A binder for the YdaS antitoxin of the Burkholderiaceae YdaST toxin-antitoxin system faced a problem of mixed chemistry. The site combined aliphatic and aromatic surfaces, which offered burial from water, with acidic and basic side chains, which are costly to bury without a partner. Computation, rather than measurement, supplied every structure here and every verdict on whether binding rose, fell or held.

Target sequence: MDIWEIRLANMRLLAQKAGSGAALARKLEMAYPLLQNYIGKNPTKKLGDVPVHRAEDAFELPRGWMDRLHGTEEKAPAPDSSIWPFAVERRRFDALPPQEQERIGRFVKDTVETWEATQARDARKAG

The first parent sequence was a 65-residue minibinder that met the target with two helices. Each variant was compared with the best design up to that point, its parent.

Starting sequence: SRKEELREEMREAMRKMERLLEKIRKVAAEGDSEENRREIRMLWSLFFINLEAFLRSKRELERLS

Here is the predicted structure of the unmutated complex.
Amino acid sequence: MDIWEIRLANMRLLAQKAGSGAALARKLEMAYPLLQNYIGKNPTKKLGDVPVHRAEDAFELPRGWMDRLHGTEEKAPAPDSSIWPFAVERRRFDALPPQEQERIGRFVKDTVETWEATQARDARKAG
Amino acid sequence: SRKEELREEMREAMRKMERLLEKIRKVAAEGDSEENRREIRMLWSLFFINLEAFLRSKRELERLS
């Protein structure tokens, strides 16, 4: 697949995740007819860097995410479902009350930040 | 330098994870509906995508050290 096909597939995936093309247009702050020129039934415009970076920003995606192939299987979960590093099943996490989900997420973030601070100290000692 | 670029990428991933936690909190506070649960599931997926980006940059930084 070329870069244009990858970007198109990913933008359509984001529309699916947002709930509709209209929902995606709102998240991108883009007129729906304009978005349809990129991802509609008969696209007339290629997805250049501007709309791609706008999508990455709107969804808090890492820069470059739109340029890698994601979600190629229609019935399989999107690539974001395949990025699950825990032994417990994703659906068991999703079933937790929001307060418990937040506790887990905050613990993950805090643990990583603490490790980062340790790495900064080790770099100073090595240097 | 490449090391400094990787450290900046890691910091950016952490900032995105924090903003995603805040968005999740706001949606959860709006009430318990199927629409809100779907949004929260999407936001958690985005959170873990950024964690993976962080870990990828960390591995590369360790390789250069």

## Variant 1: A28R

A28R and the parent sequence tied in predicted binding. Ala28, in the binder's first helix, had no consistent contact. Arginine reached the target's Pro98, packing against it and hydrogen bonding to its backbone and to Gln101. The cost of ordering and desolvating a long side chain may have offset these bonds, and the replacement was not kept.

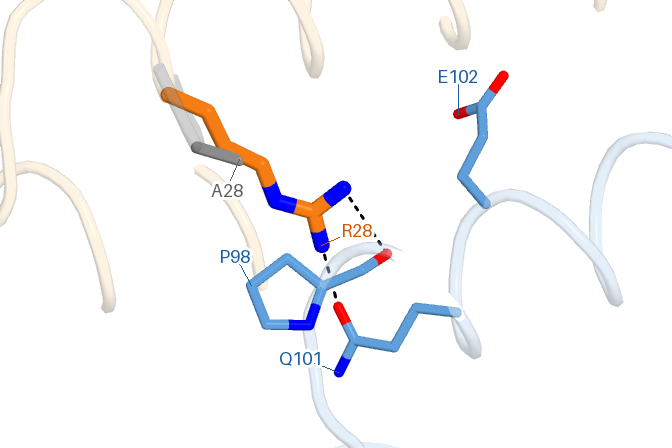
A28R near target Pro98, Gln101 and Glu102, with the old side chain gray, the new one orange and target residues blue. Throughout, dashed lines are the polar contacts of just the one model drawn; a bond that most other predictions lack is treated as absent in the text.

## Variant 2: A53Y

Introducing A53Y brought no real shift in predicted binding. In the second helix, tyrosine lay against the target's Pro62 just as alanine had. The larger ring found no additional partner, and the parent was retained.

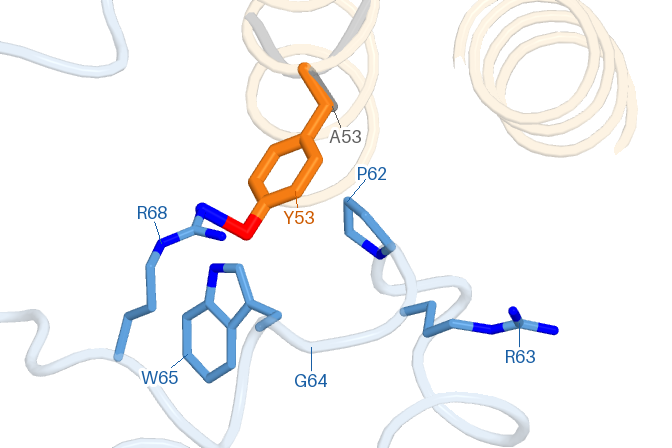
A53Y with target Pro62, Trp65 and Arg68.

## Variant 3: L21V/N50H

When L21V/N50H was made, predicted binding went down. The binder's Leu21 had rested on target Gly105 and Lys109, while its Asn50 had hydrogen bonded to the backbone of Glu60. The variant could not be placed reliably on the target, so its contacts offered no explanation, and it was dropped.

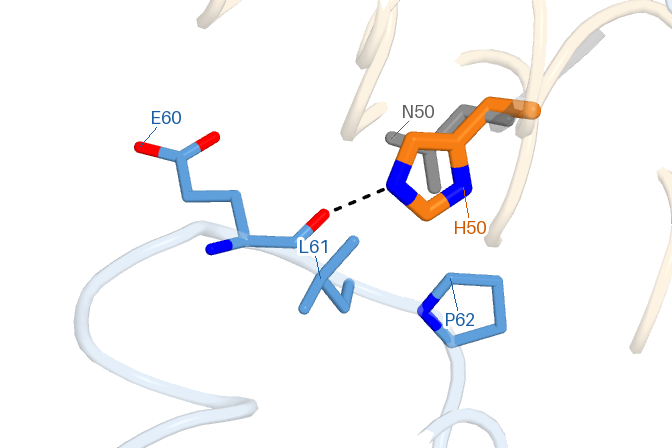
N50H beside target Glu60, Leu61 and Pro62.

## Variant 4: L20E/F54L

With L20E/F54L in place, the modelled binder plausibly bound less well. In the parent, Leu20 lay against target Glu60 and Phe54 against target Val112. A carboxylate beside Glu60 or a smaller group over Val112 could each have been harmful, but no dependable bound structure emerged to separate them.

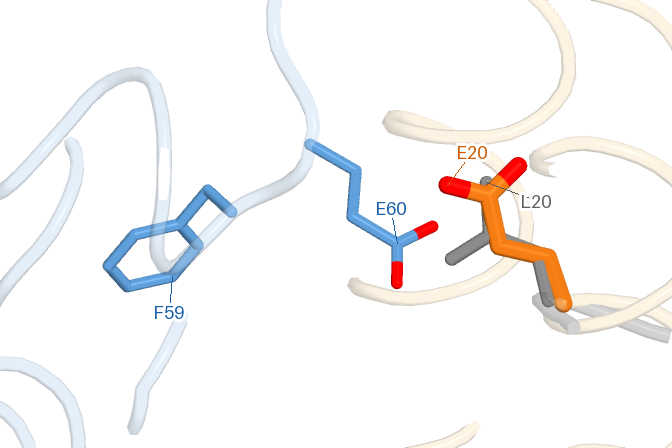
L20E near target Phe59 and Glu60.

## Variant 5: L46F

For L46F, predicted binding was far higher. Leucine in the second helix had touched the target's Phe59 and Leu61. Phenylalanine preserved those contacts and extended to the target's Leu14 and Lys17, apparently filling a hydrophobic recess that leucine had only partly occupied. This variant became the parent sequence.

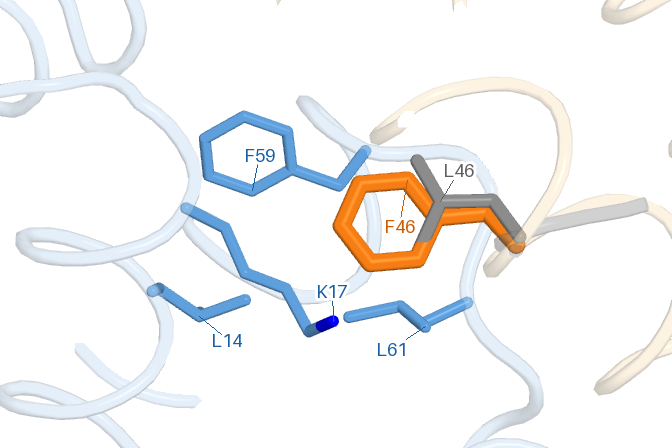
L46F among target Leu14, Lys17, Phe59 and Leu61.

## Variant 6: A28R

Between A28R and the new parent, the predicted advantage went to the parent. Alanine now touched target Pro98, and arginine again added hydrogen bonds to that residue's backbone and to Gln101. However, the binder's Glu18 lost its salt bridges to target Arg106 and Lys109, so the local gain may have been paid for elsewhere on the helix.

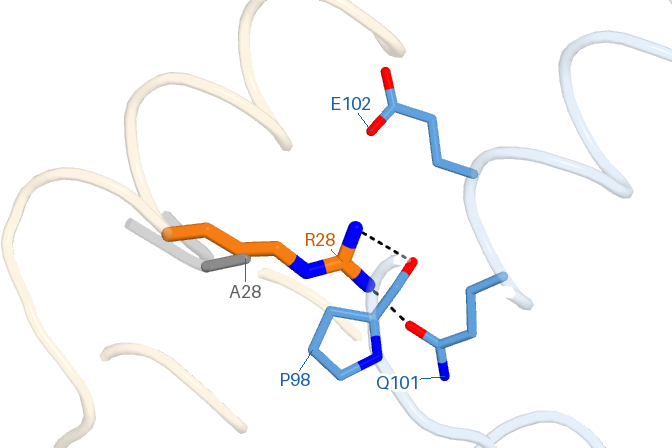
A28R with target Pro98, Gln101 and Glu102.

## Variant 7: F47T/I49M

Introducing F47T/I49M produced a steep decline in predicted binding. The binder's Phe47 had covered target Gly105, whereas threonine held no lasting contact. Ile49 had fitted against target Leu61, Pro62 and Trp65, of which methionine retained only Trp65. The Glu18 salt bridges also disappeared. Poorer packing was a likely cause, though neither replacement could be singled out.

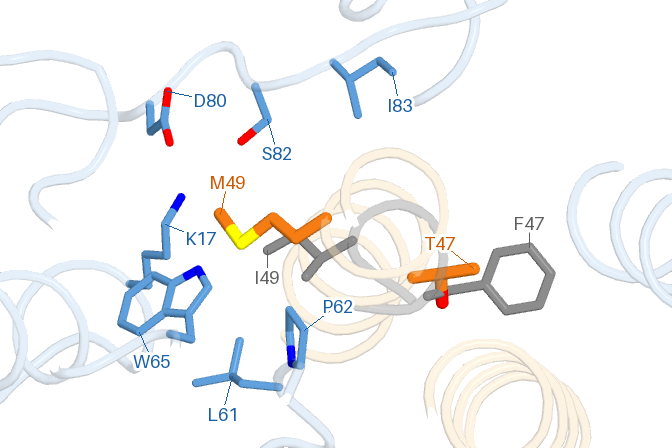
F47T/I49M with target residues including Leu61, Pro62 and Trp65.

## Variant 8: S45E

When S45E was made, predicted binding went up. Serine in the second helix had hydrogen bonded to target Arg90. Glutamate instead lay along target Lys17 and formed a salt bridge with it. This pairing probably suited a lysine that also packed against the binder's Phe46, and the replacement joined L46F in the parent sequence.

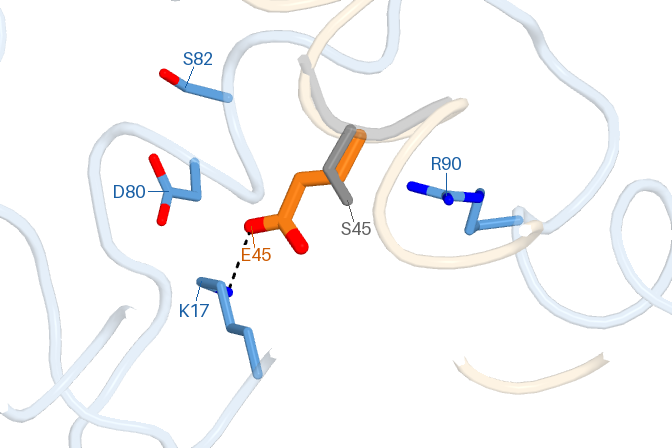
S45E near target Lys17, Asp80 and Arg90.

## Variant 9: A53H

With A53H in place, the binder was expected to bind about as well as before. Histidine, like alanine and tyrosine, touched only the target's Pro62. The position seemed to tolerate a ring without rewarding it, and alanine stayed.

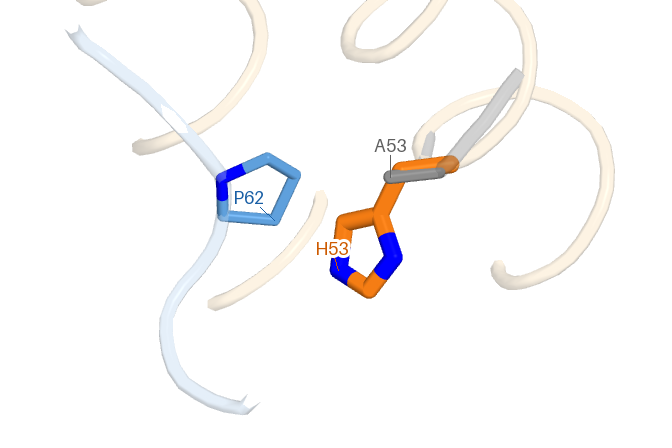
A53H against target Pro62.

## Variant 10: W44F/E45I

For W44F/E45I, predicted binding was much lower. Phenylalanine kept the contacts of Trp44 with target Phe93, Gln101 and Gly105, but lost Glu102 and, lacking an indole NH, the hydrogen bond to Gln101. Isoleucine still touched target Lys17 but could not pair with its charge. Either loss of polar complementarity might have contributed.

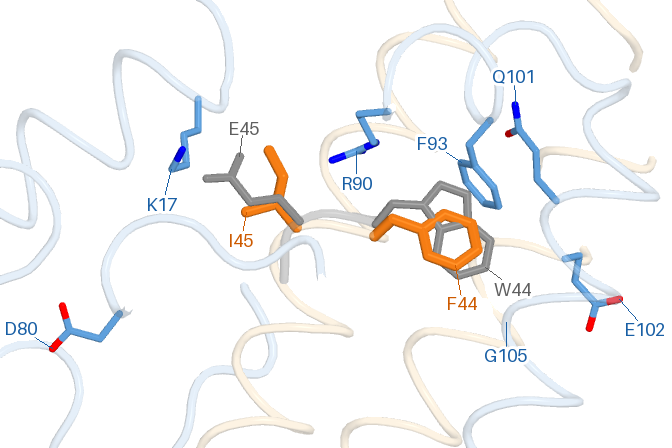
W44F/E45I with target Lys17, Phe93, Gln101, Glu102 and Gly105.

## Variant 11: E18Y/L21Y

Against E18Y/L21Y, the parent sequence held the advantage in predicted binding. Its Glu18 had paired with target Arg106 and Lys109, and its Leu21 had packed on Gly105 and Arg106. In the variant the binder shifted, and both tyrosines met target Phe107, with Tyr21 hydrogen bonding to its backbone. The new aromatic contacts apparently did not repay the loss of the original arrangement.

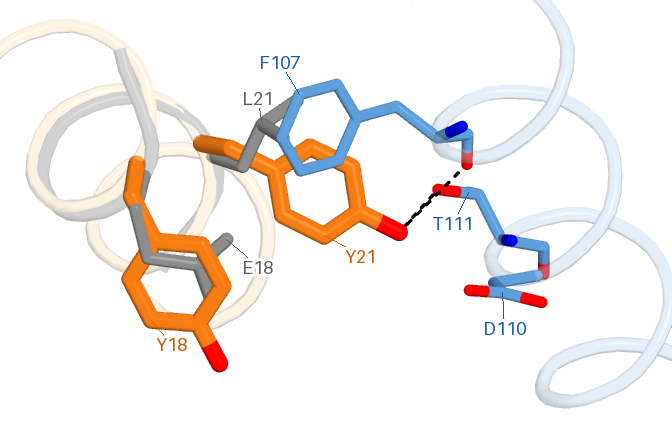
E18Y/L21Y near target Phe107, Asp110 and Thr111, with the old binder laid onto the new pose.

## Variant 12: E52R

Introducing E52R led to a decline in predicted binding. Arginine preserved the glutamate's packing against target Ile83 and added a hydrogen bond to the backbone of Ser82, while the binder's Ala28 left target Pro98. These contacts did not clearly explain the result.

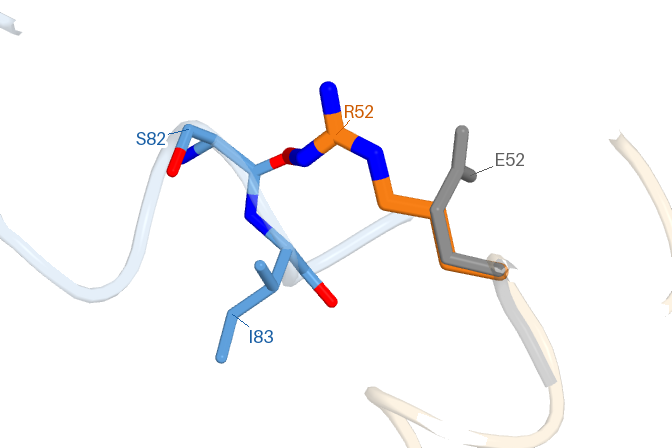
E52R beside target Ser82 and Ile83.

## Variant 13: E45S/I49S

When E45S/I49S was made, predicted binding fell sharply. Ser45 returned to target Arg90, giving up the salt bridge to Lys17. Ser49 hydrogen bonded to target Trp65 but lost isoleucine's packing against Leu61, Pro62 and Trp65. The fall exceeded the earlier gain from S45E, suggesting that the missing hydrophobic bulk at position 49 added to the penalty.

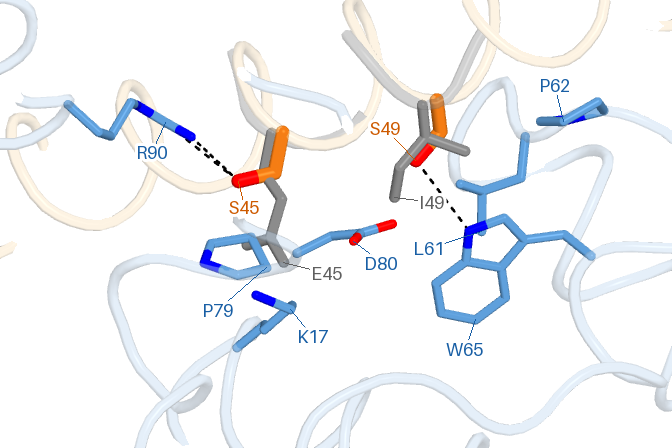
E45S/I49S with target Lys17, Leu61, Pro62, Trp65 and Arg90.

## Variant 14: F47M

With F47M in place, the binder plausibly bound more weakly, according to the prediction. Methionine, like threonine earlier, failed to maintain phenylalanine's contact with target Gly105, and the binder's Glu18 again lost its salt bridges. Glycine leaves a helix backbone exposed, and a flat ring probably covered that surface better than either alternative.

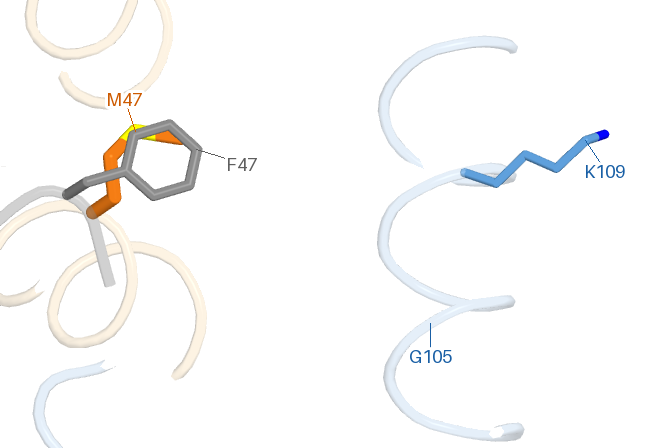
F47M near target Gly105 and Lys109.

## Variant 15: R19E

For R19E, predicted binding was far lower. Arg19 of the first helix had formed a salt bridge with target Glu60. Glutamate still lay against that residue, but now brought like charges together. With no other contact changing, the exchange of attraction for repulsion was the likely cause.

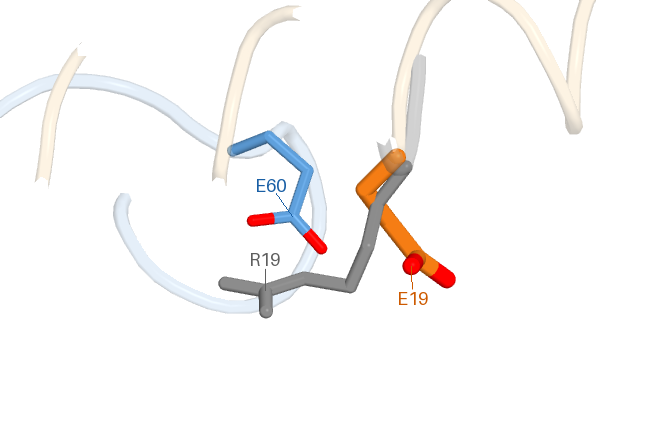
R19E beside target Glu60.

## Variant 16: N50L/K58Y

The comparison of N50L/K58Y with the parent sequence strongly favored the parent in predicted binding. Leucine still touched target Pro62 but could not reproduce the hydrogen bond from Asn50 to the Glu60 backbone. Tyrosine kept the contact of Lys58 with target Trp115 but lost Glu116. An unsatisfied backbone group may have been costly, although the two effects were not separated.

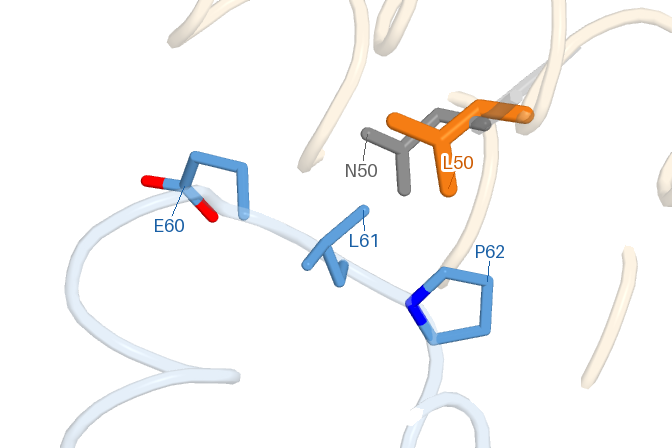
N50L with target Glu60, Leu61 and Pro62.

## Variant 17: E18Y

Introducing E18Y alone gave a drop in predicted binding. Tyrosine packed against target Lys109 and Glu113, but the salt bridges to Arg106 and Lys109 were gone. Together with E18Y/L21Y, this suggested that the basic patch was better served by a carboxylate than by an aromatic ring.

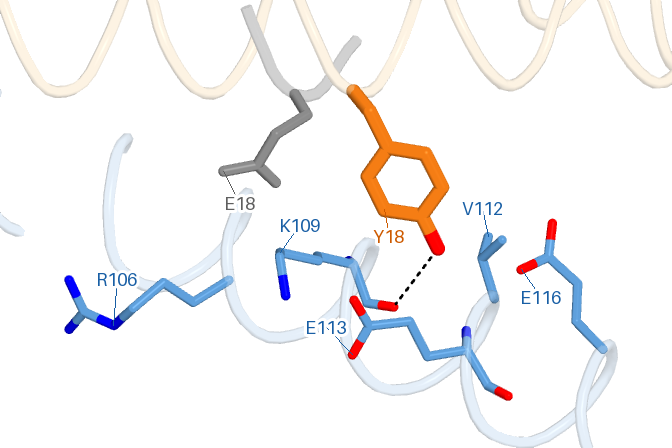
E18Y near target Arg106, Lys109 and Glu113.

## Variant 18: L21K

When L21K was made, predicted binding went down. Lysine kept leucine's contact with target Gly105 but not with Arg106. The binder's Glu18 also lost its bridge to Arg106, and its Phe47 left Gly105. A positive charge was probably ill suited to this basic neighborhood, where valine and tyrosine had also appeared in lower-ranked paired variants.

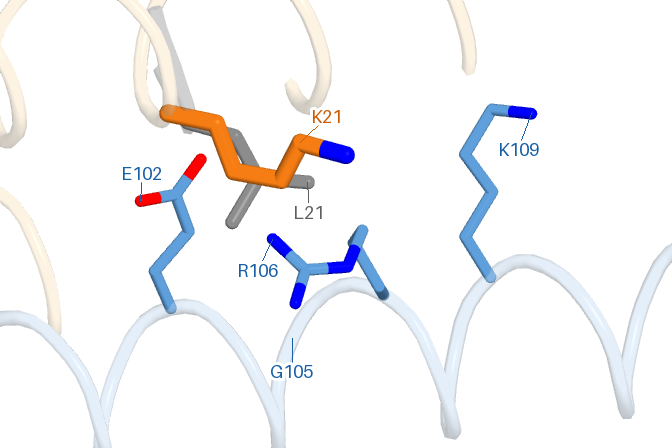
L21K among target Glu102, Gly105, Arg106 and Lys109.

## Variant 19: M14P/A28R

With M14P/A28R in place, the binder was predicted to bind better. Its Met14 had touched target Val112, whereas proline also reached Lys109 and Glu113. Arg28 made its familiar hydrogen bonds to the Pro98 backbone and Gln101. Nearby, the binder's Met10, Arg11 and Met17 gained target Trp115, Glu116 and Val108, respectively, while its Arg41 lost contact.

Proline often bends a helix and may have reseated this one. Since A28R had not helped earlier parents, proline was a plausible contributor, but it was never tested alone. Both replacements were kept.

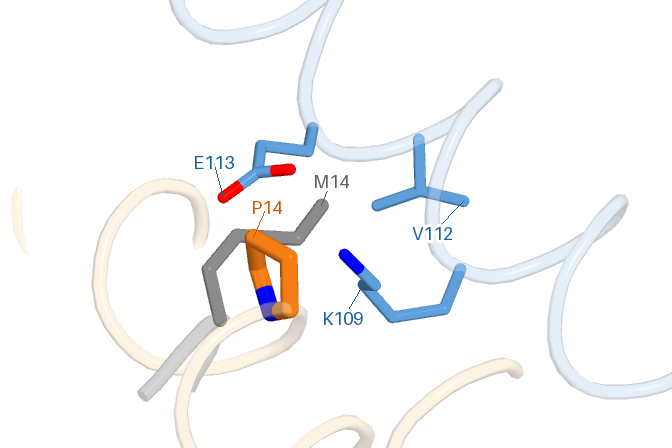
M14P against target Lys109, Val112 and Glu113.

## What the target favored

The best design overall carried M14P/A28R/S45E/L46F. It ranked far above the start in predicted binding, and its interface was modelled with confidence.

Final sequence: SRKEELREEMREAPRKMERLLEKIRKVRAEGDSEENRREIRMLWEFFFINLEAFLRSKRELERLS

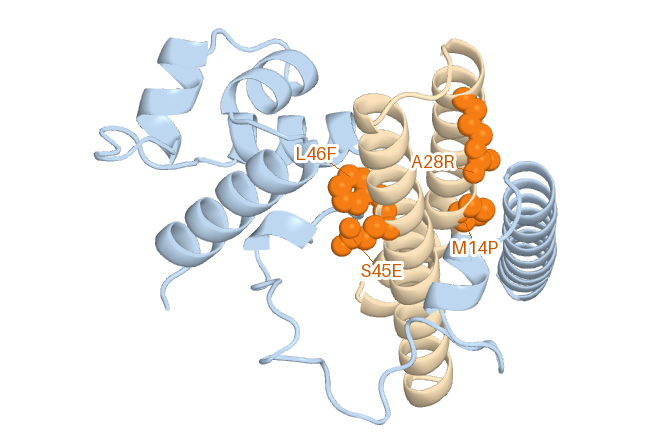
The final complex, with the target pale blue, the binder pale orange and side chains that differ from the start as orange spheres.

The predictions favored a closely fitted hydrophobic core on the binder's second helix. Phe46, in the recess beside target Phe59 and Leu61, gave the largest gain, and Phe47 suited the surface at target Gly105. Paired variants gave less direct support for Ile49 against target Trp65, Trp44 by Phe93, and Asn50 as a partner for the Glu60 backbone.

Around this core, the predictions favored complementary charges: binder Glu45 for target Lys17, Glu18 for Arg106 and Lys109, and Arg19 for Glu60. Leucine remained the preferred residue at binder position 21, position 53 was tolerant, and Pro14 and Arg28 were supported only as a pair.

The changes to avoid were like charges facing each other, smaller or more flexible side chains in the core, and arginine at binder position 52. Extra hydrogen bonds alone did not reliably improve predicted binding.